The target is a DUF86 domain-containing protein from Candidatus Collierbacteria.

Target sequence: MNPLDNQIVTRKCSLILLDLTKLETYKNLSINKYVEDDLIQAITERYLEKILTRVIDINYHILTHKHKVIPKDYTDSFDLMLKFDEITEELHKNMRPAAGLRNHLSHEYDTIDPEQIYKGMQNVLKYLHPYLKHIFKNNPEK

Starting nanobody, numbered sequentially along the chain: EVQLVESGGGVVQPGGSLRLSCVASRITYRLVGVAWYRQTPGNQRDWLATILIIDATSYADSVKGRFTVSRDNAKNTVYLQMNSLRPEDTALYYCRDLARNYWGQGTLVTVSS

Every structure and outcome here is a computed prediction, and none comes from measurement.

The first design puts glycine in place of Ala99, a CDR3 residue that rests against the target's Ser14, Leu15 and Leu18. The variant is expected to fall far short of the starting nanobody, which remains the running best. No reliable binding pose emerges. Glycine removes a methyl group and loosens the backbone, and either could unsettle the fit against this helix.

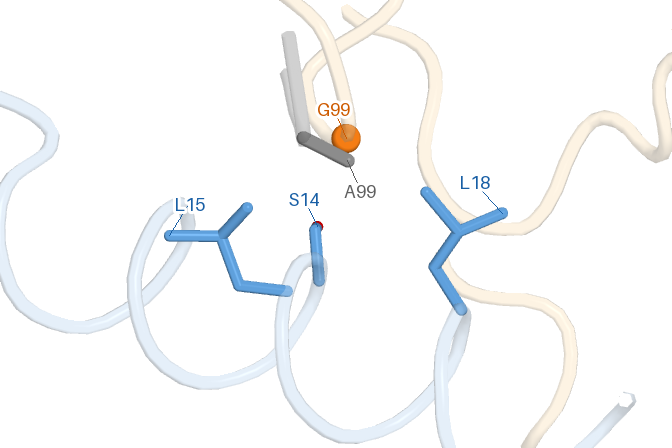
Glycine in place of Ala99 near the target's Ser14, Leu15 and Leu18, with the old side chain gray, the new one orange and target residues blue. Each close-up shows one of several predicted models, with close polar atoms joined by dashes; a bond that most other predictions lack is treated as absent in the text.

Next comes threonine in place of Ile54, which reaches from CDR2 to the target's Leu17, His129, Leu132 and Lys133. In simulations, this variant is predicted to bind much less favorably than the running best. Threonine keeps Leu17 and His129 but loses the other two, suggesting that it is too short and polar for this spot.

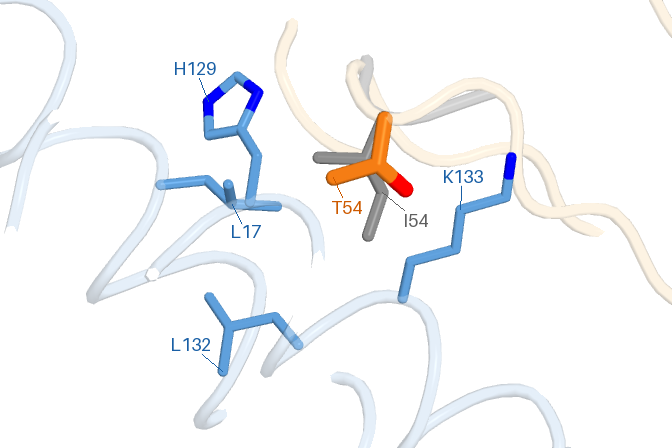
Threonine in place of Ile54, with the target's Leu17, His129, Leu132 and Lys133.

In CDR1, leucine goes in place of Val32, which sits against the target's Ser14, Leu17 and Leu18. The mutation is predicted to compromise affinity severely, and the complex cannot be modelled with confidence. Both side chains are hydrophobic, so the trouble probably lies in size or shape.

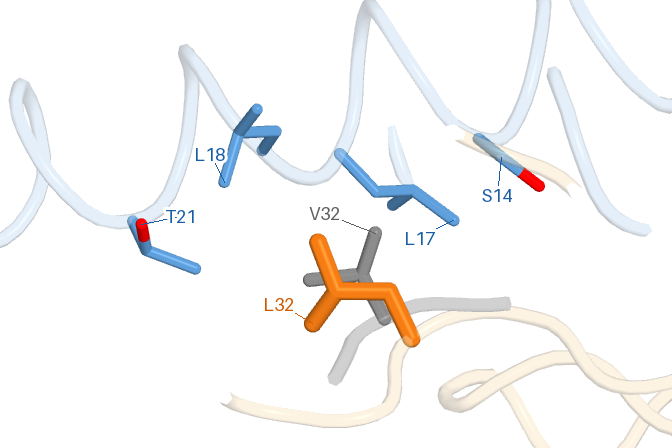
Leucine in place of Val32, with the target's Ser14, Leu17, Leu18 and Thr21.

Another design has tyrosine in place of Ser58, a CDR2 neighbor of the target's Phe136. Introduced into the running best, it produces a predicted loss in binding. The tyrosine touches the target's Phe136 and Pro140 and hydrogen bonds to the Phe136 backbone. These added contacts do not explain the loss.

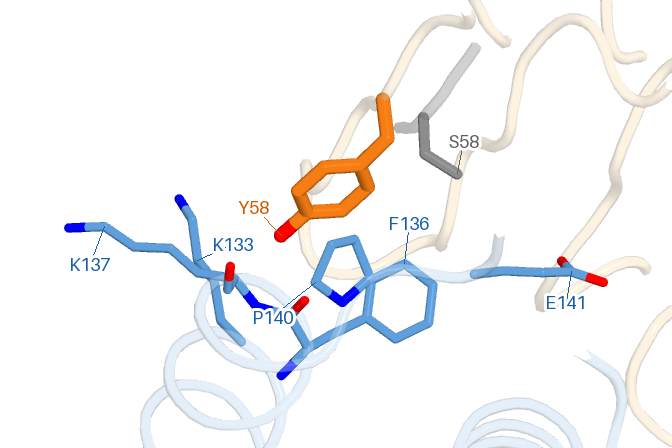
Tyrosine in place of Ser58, with the target's Lys133, Phe136, Lys137, Pro140 and Glu141.

Back in CDR3, leucine goes in place of Ala99, beside the target's Ser14, Leu15 and Leu18. The variant is expected to bind more weakly than the running best. Leucine misses Leu18, while the binder's Tyr29 and Val32 lose the target's Leu18 and Leu17, respectively. New contacts from the binder's Arg96 and Leu98 evidently do not compensate. Taken with the glycine result, this suggests a space suited to one methyl group.

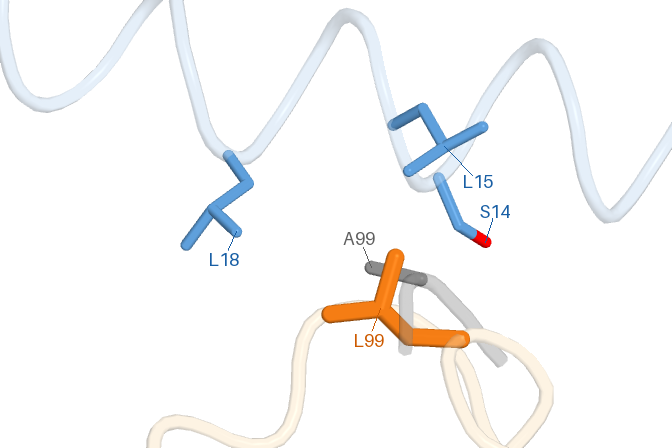
Leucine in place of Ala99, with the target's Ser14, Leu15 and Leu18.

The next mutation is alanine in place of Ile53, a CDR2 residue lying against the target's Leu17. In the modelled complex, the variant binds about as favorably as the running best, and it is not kept. Alanine only grazes the target's Leu17 and His129, and the binder's Val32 loses the target's Ser14. Isoleucine's bulk apparently contributes little here.

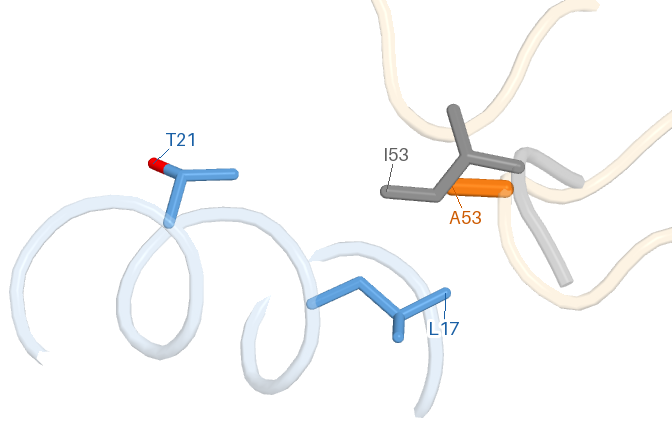
Alanine in place of Ile53, with the target's Leu17 and Thr21.

Also in CDR2, tyrosine goes in place of Thr57, which just brushes the target's Phe136. The mutation boosts predicted affinity, and this design becomes the running best. Tyrosine makes no closer contact, so the benefit may be indirect. Over in CDR3, the binder's Leu98 gains a backbone hydrogen bond to the target's Arg11, although the binder's Arg96 also comes near that like-charged residue.

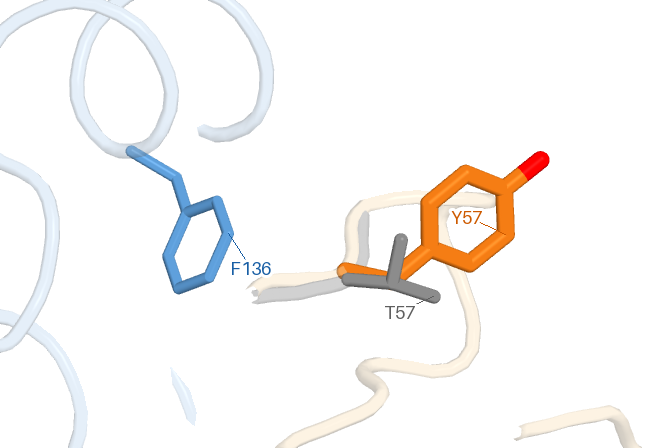
Tyrosine in place of Thr57, with the target's Phe136.

With Tyr57 carried forward, methionine goes in place of Ile54, among the target's Leu17, His129, Leu132 and Lys133. This produces essentially no net change in computed binding, so isoleucine stays. Methionine keeps all four partners, unlike threonine. Hydrophobic reach seems to matter more here than exact shape.

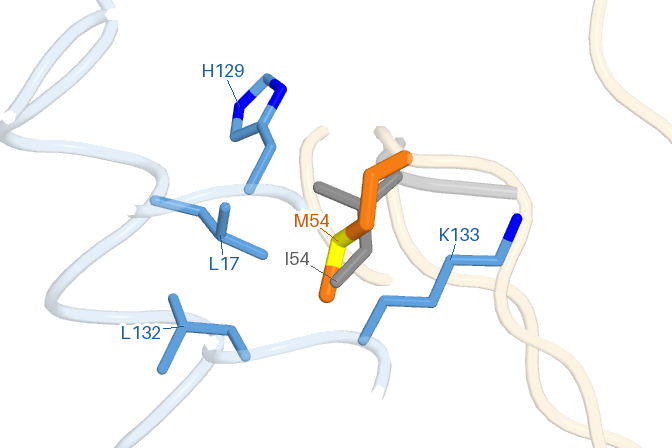
Methionine in place of Ile54, with the target's Leu17, His129, Leu132 and Lys133.

Nearby in CDR2, isoleucine goes in place of Leu52, which bridges the target's Leu17 and Phe136. The variant is expected to fall well short of the running best. Isoleucine retains only Phe136. The binder's framework residue Trp47 picks up the target's Lys142 but loses a hydrogen bond to Glu141, and the backbone bond to the target's Arg11 disappears too. Branching closer to the backbone probably keeps the side chain from spanning both helices.

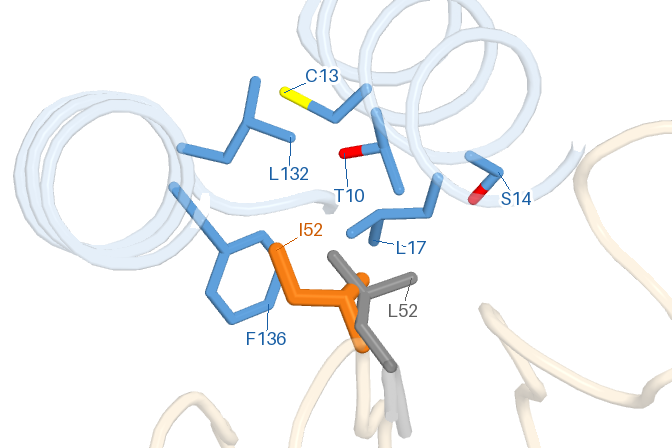
Isoleucine in place of Leu52, with the target's Thr10, Cys13, Ser14, Leu17, Leu132 and Phe136.

The following design puts aspartate in place of Arg100, a CDR3 residue that leans on the target's Leu18. In simulations, it is predicted to bind less favorably than the running best. Aspartate only skims the target's Leu15 and Leu18, though the binder's Trp47 gains the target's Lys142. Arginine's long hydrocarbon stem likely covers a leucine better than a short, charged side chain can.

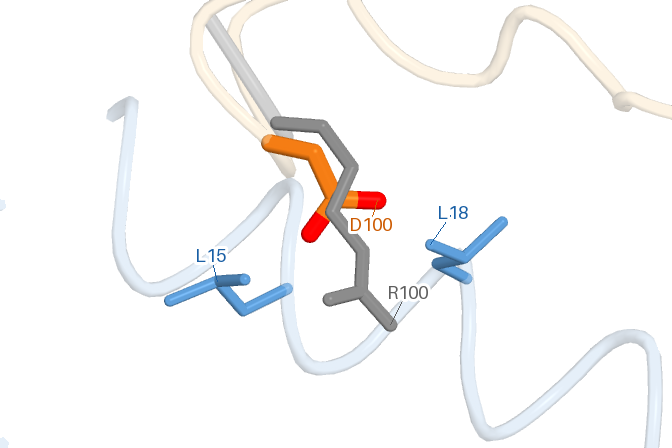
Aspartate in place of Arg100, with the target's Leu15 and Leu18.

Then comes proline in place of Ile53, next to the target's Leu17. The mutation is predicted to compromise affinity. Proline still touches Leu17, but the binder's Leu52 loses it and gains the target's Thr10. The binder's Val32 also loses the target's Ser14, while Trp47 gains Lys142. Since alanine is tolerated, the likely cause is proline's rigid backbone displacing its neighbor.

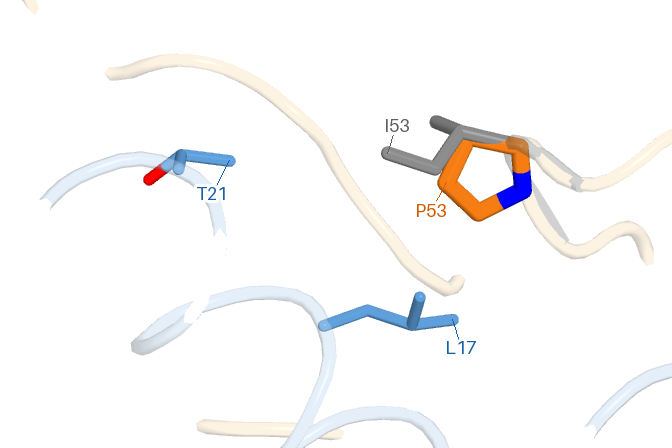
Proline in place of Ile53, with the target's Leu17 and Thr21.

Returning to CDR1, phenylalanine goes in place of Val32, facing the target's Ser14, Leu17 and Leu18. It produces a large loss in computed binding. As with leucine, no trustworthy pose is found, which fits a site with little spare room.

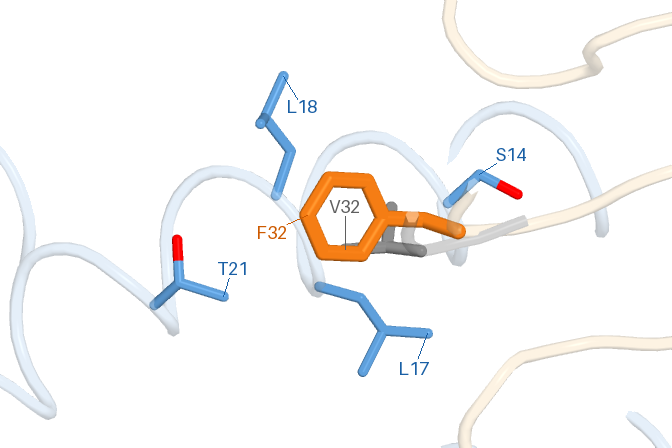
Phenylalanine in place of Val32, with the target's Ser14, Leu17, Leu18 and Thr21.

Another CDR2 design has serine in place of Ala56, which nestles against the target's Phe136. The variant is expected to bind far more weakly than the running best, and its placement on the target is uncertain. The added hydroxyl may crowd the aromatic ring or be buried without a hydrogen-bonding partner.

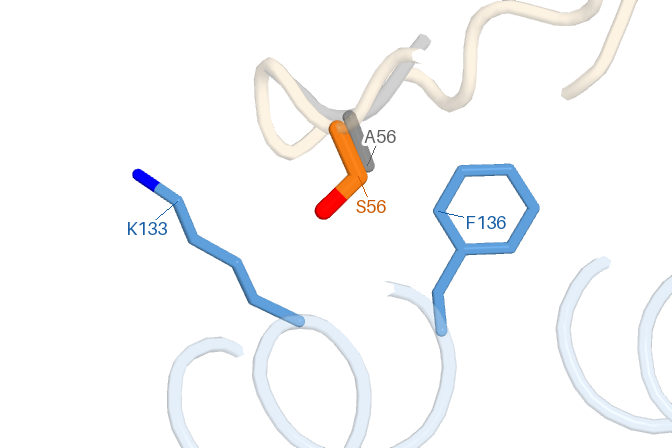
Serine in place of Ala56, with the target's Lys133 and Phe136.

Next is isoleucine in place of Val32, again at the target's Ser14, Leu17 and Leu18. In the modelled complex, this variant binds much less favorably than the running best. Isoleucine holds both leucines but loses Ser14, and a new salt bridge from the binder's Asp55 to the target's Lys133 does not make up the difference. Even with valine's branching preserved, one extra carbon appears to be too much.

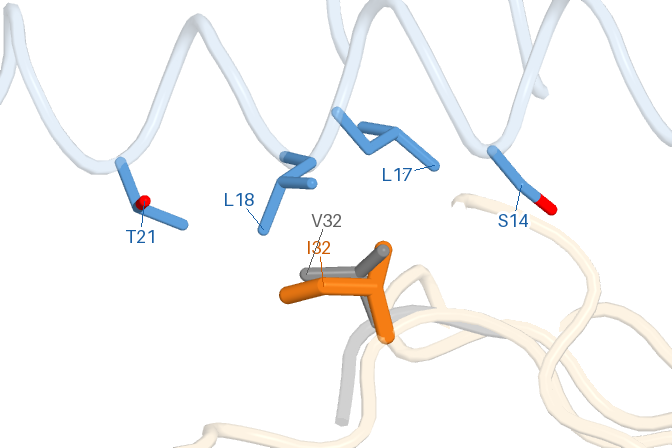
Isoleucine in place of Val32, with the target's Ser14, Leu17, Leu18 and Thr21.

Elsewhere in CDR1, isoleucine goes in place of Arg30, which makes only glancing contact with the target's Leu18 and Thr21. The mutation boosts predicted affinity and joins Tyr57 in the running best. Isoleucine settles against Thr21, and the binder's Trp47 gains the target's Lys142. A compact hydrophobic group probably suits threonine's methyl better than a flexible, charged one.

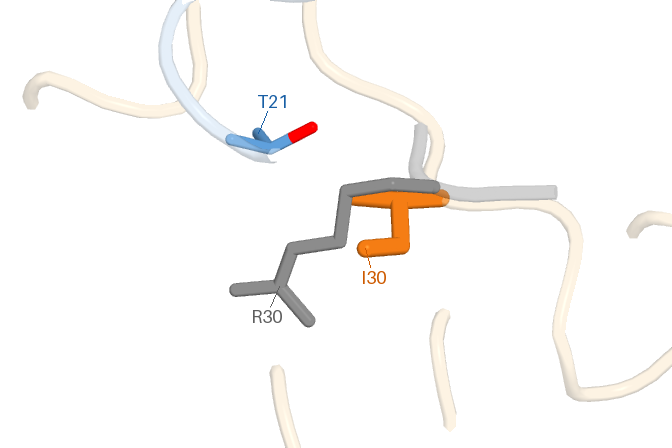
Isoleucine in place of Arg30, with the target's Thr21.

In CDR3, arginine goes in place of Leu98, whose backbone hydrogen bonds to the target's Arg11. Introduced into the running best, it produces a predicted gain in binding and is kept. Arginine lies along the target's Thr10, hydrogen bonds to the Gln7 backbone and forms a salt bridge with Glu141. The binder's Tyr29 gains the target's Leu18, and Ser58 bonds to the backbone of Glu141, while Trp47 gives up its hydrogen bond to that glutamate. Arginine's length and charge likely let it link the helix to the target's tail.

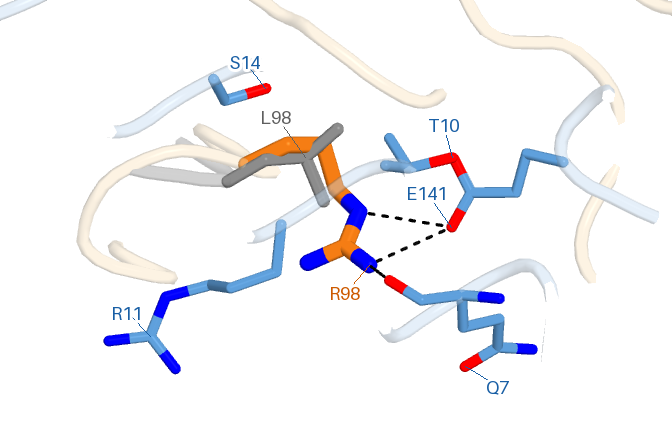
Arginine in place of Leu98, with the target's Gln7, Thr10, Arg11, Ser14 and Glu141.

The best design overall carries Ile30, Tyr57 and Arg98. Its interface is modelled with confidence, and it is predicted to bind far better than the starting nanobody.

Best sequence: EVQLVESGGGVVQPGGSLRLSCVASRITYILVGVAWYRQTPGNQRDWLATILIIDAYSYADSVKGRFTVSRDNAKNTVYLQMNSLRPEDTALYYCRDRARNYWGQGTLVTVSS

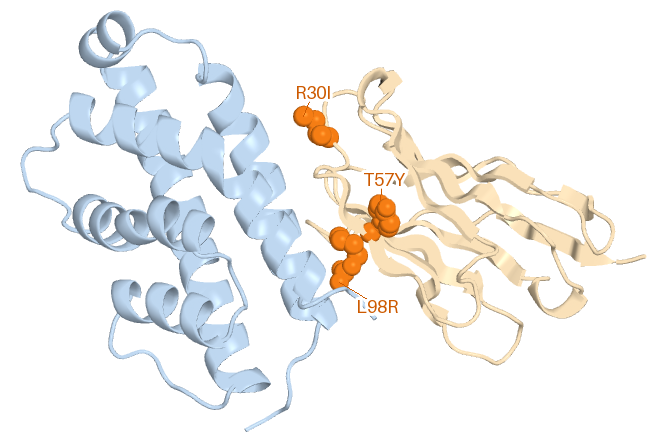
The final complex, with the target pale blue, the binder pale orange and the side chains that differ from the start as orange spheres.

For this target, the predictions favor a closely fitted hydrophobic core over its Ser14, Leu17, Leu18 and Phe136. On the binder, that means valine at 32, leucine at 52, alanine at 56 and 99, and isoleucine or methionine at 54. Position 53 also accepts alanine.

Around that core, they favor isoleucine at 30 against the target's Thr21, arginine at 100 over its Leu18, and arginine at 98 reaching its Glu141, which the binder's Trp47, Thr50 and Ser58 also contact. Tyrosine at 57 helps for reasons that remain unclear.

The predictions argue against extra bulk at 32, 58 or 99, polar groups at 54 or 56, isoleucine at 52, proline at 53, glycine at 99 and aspartate at 100. Every predicted gain comes from a position whose side chain starts with little hold on the target, while the core is best left much as it is.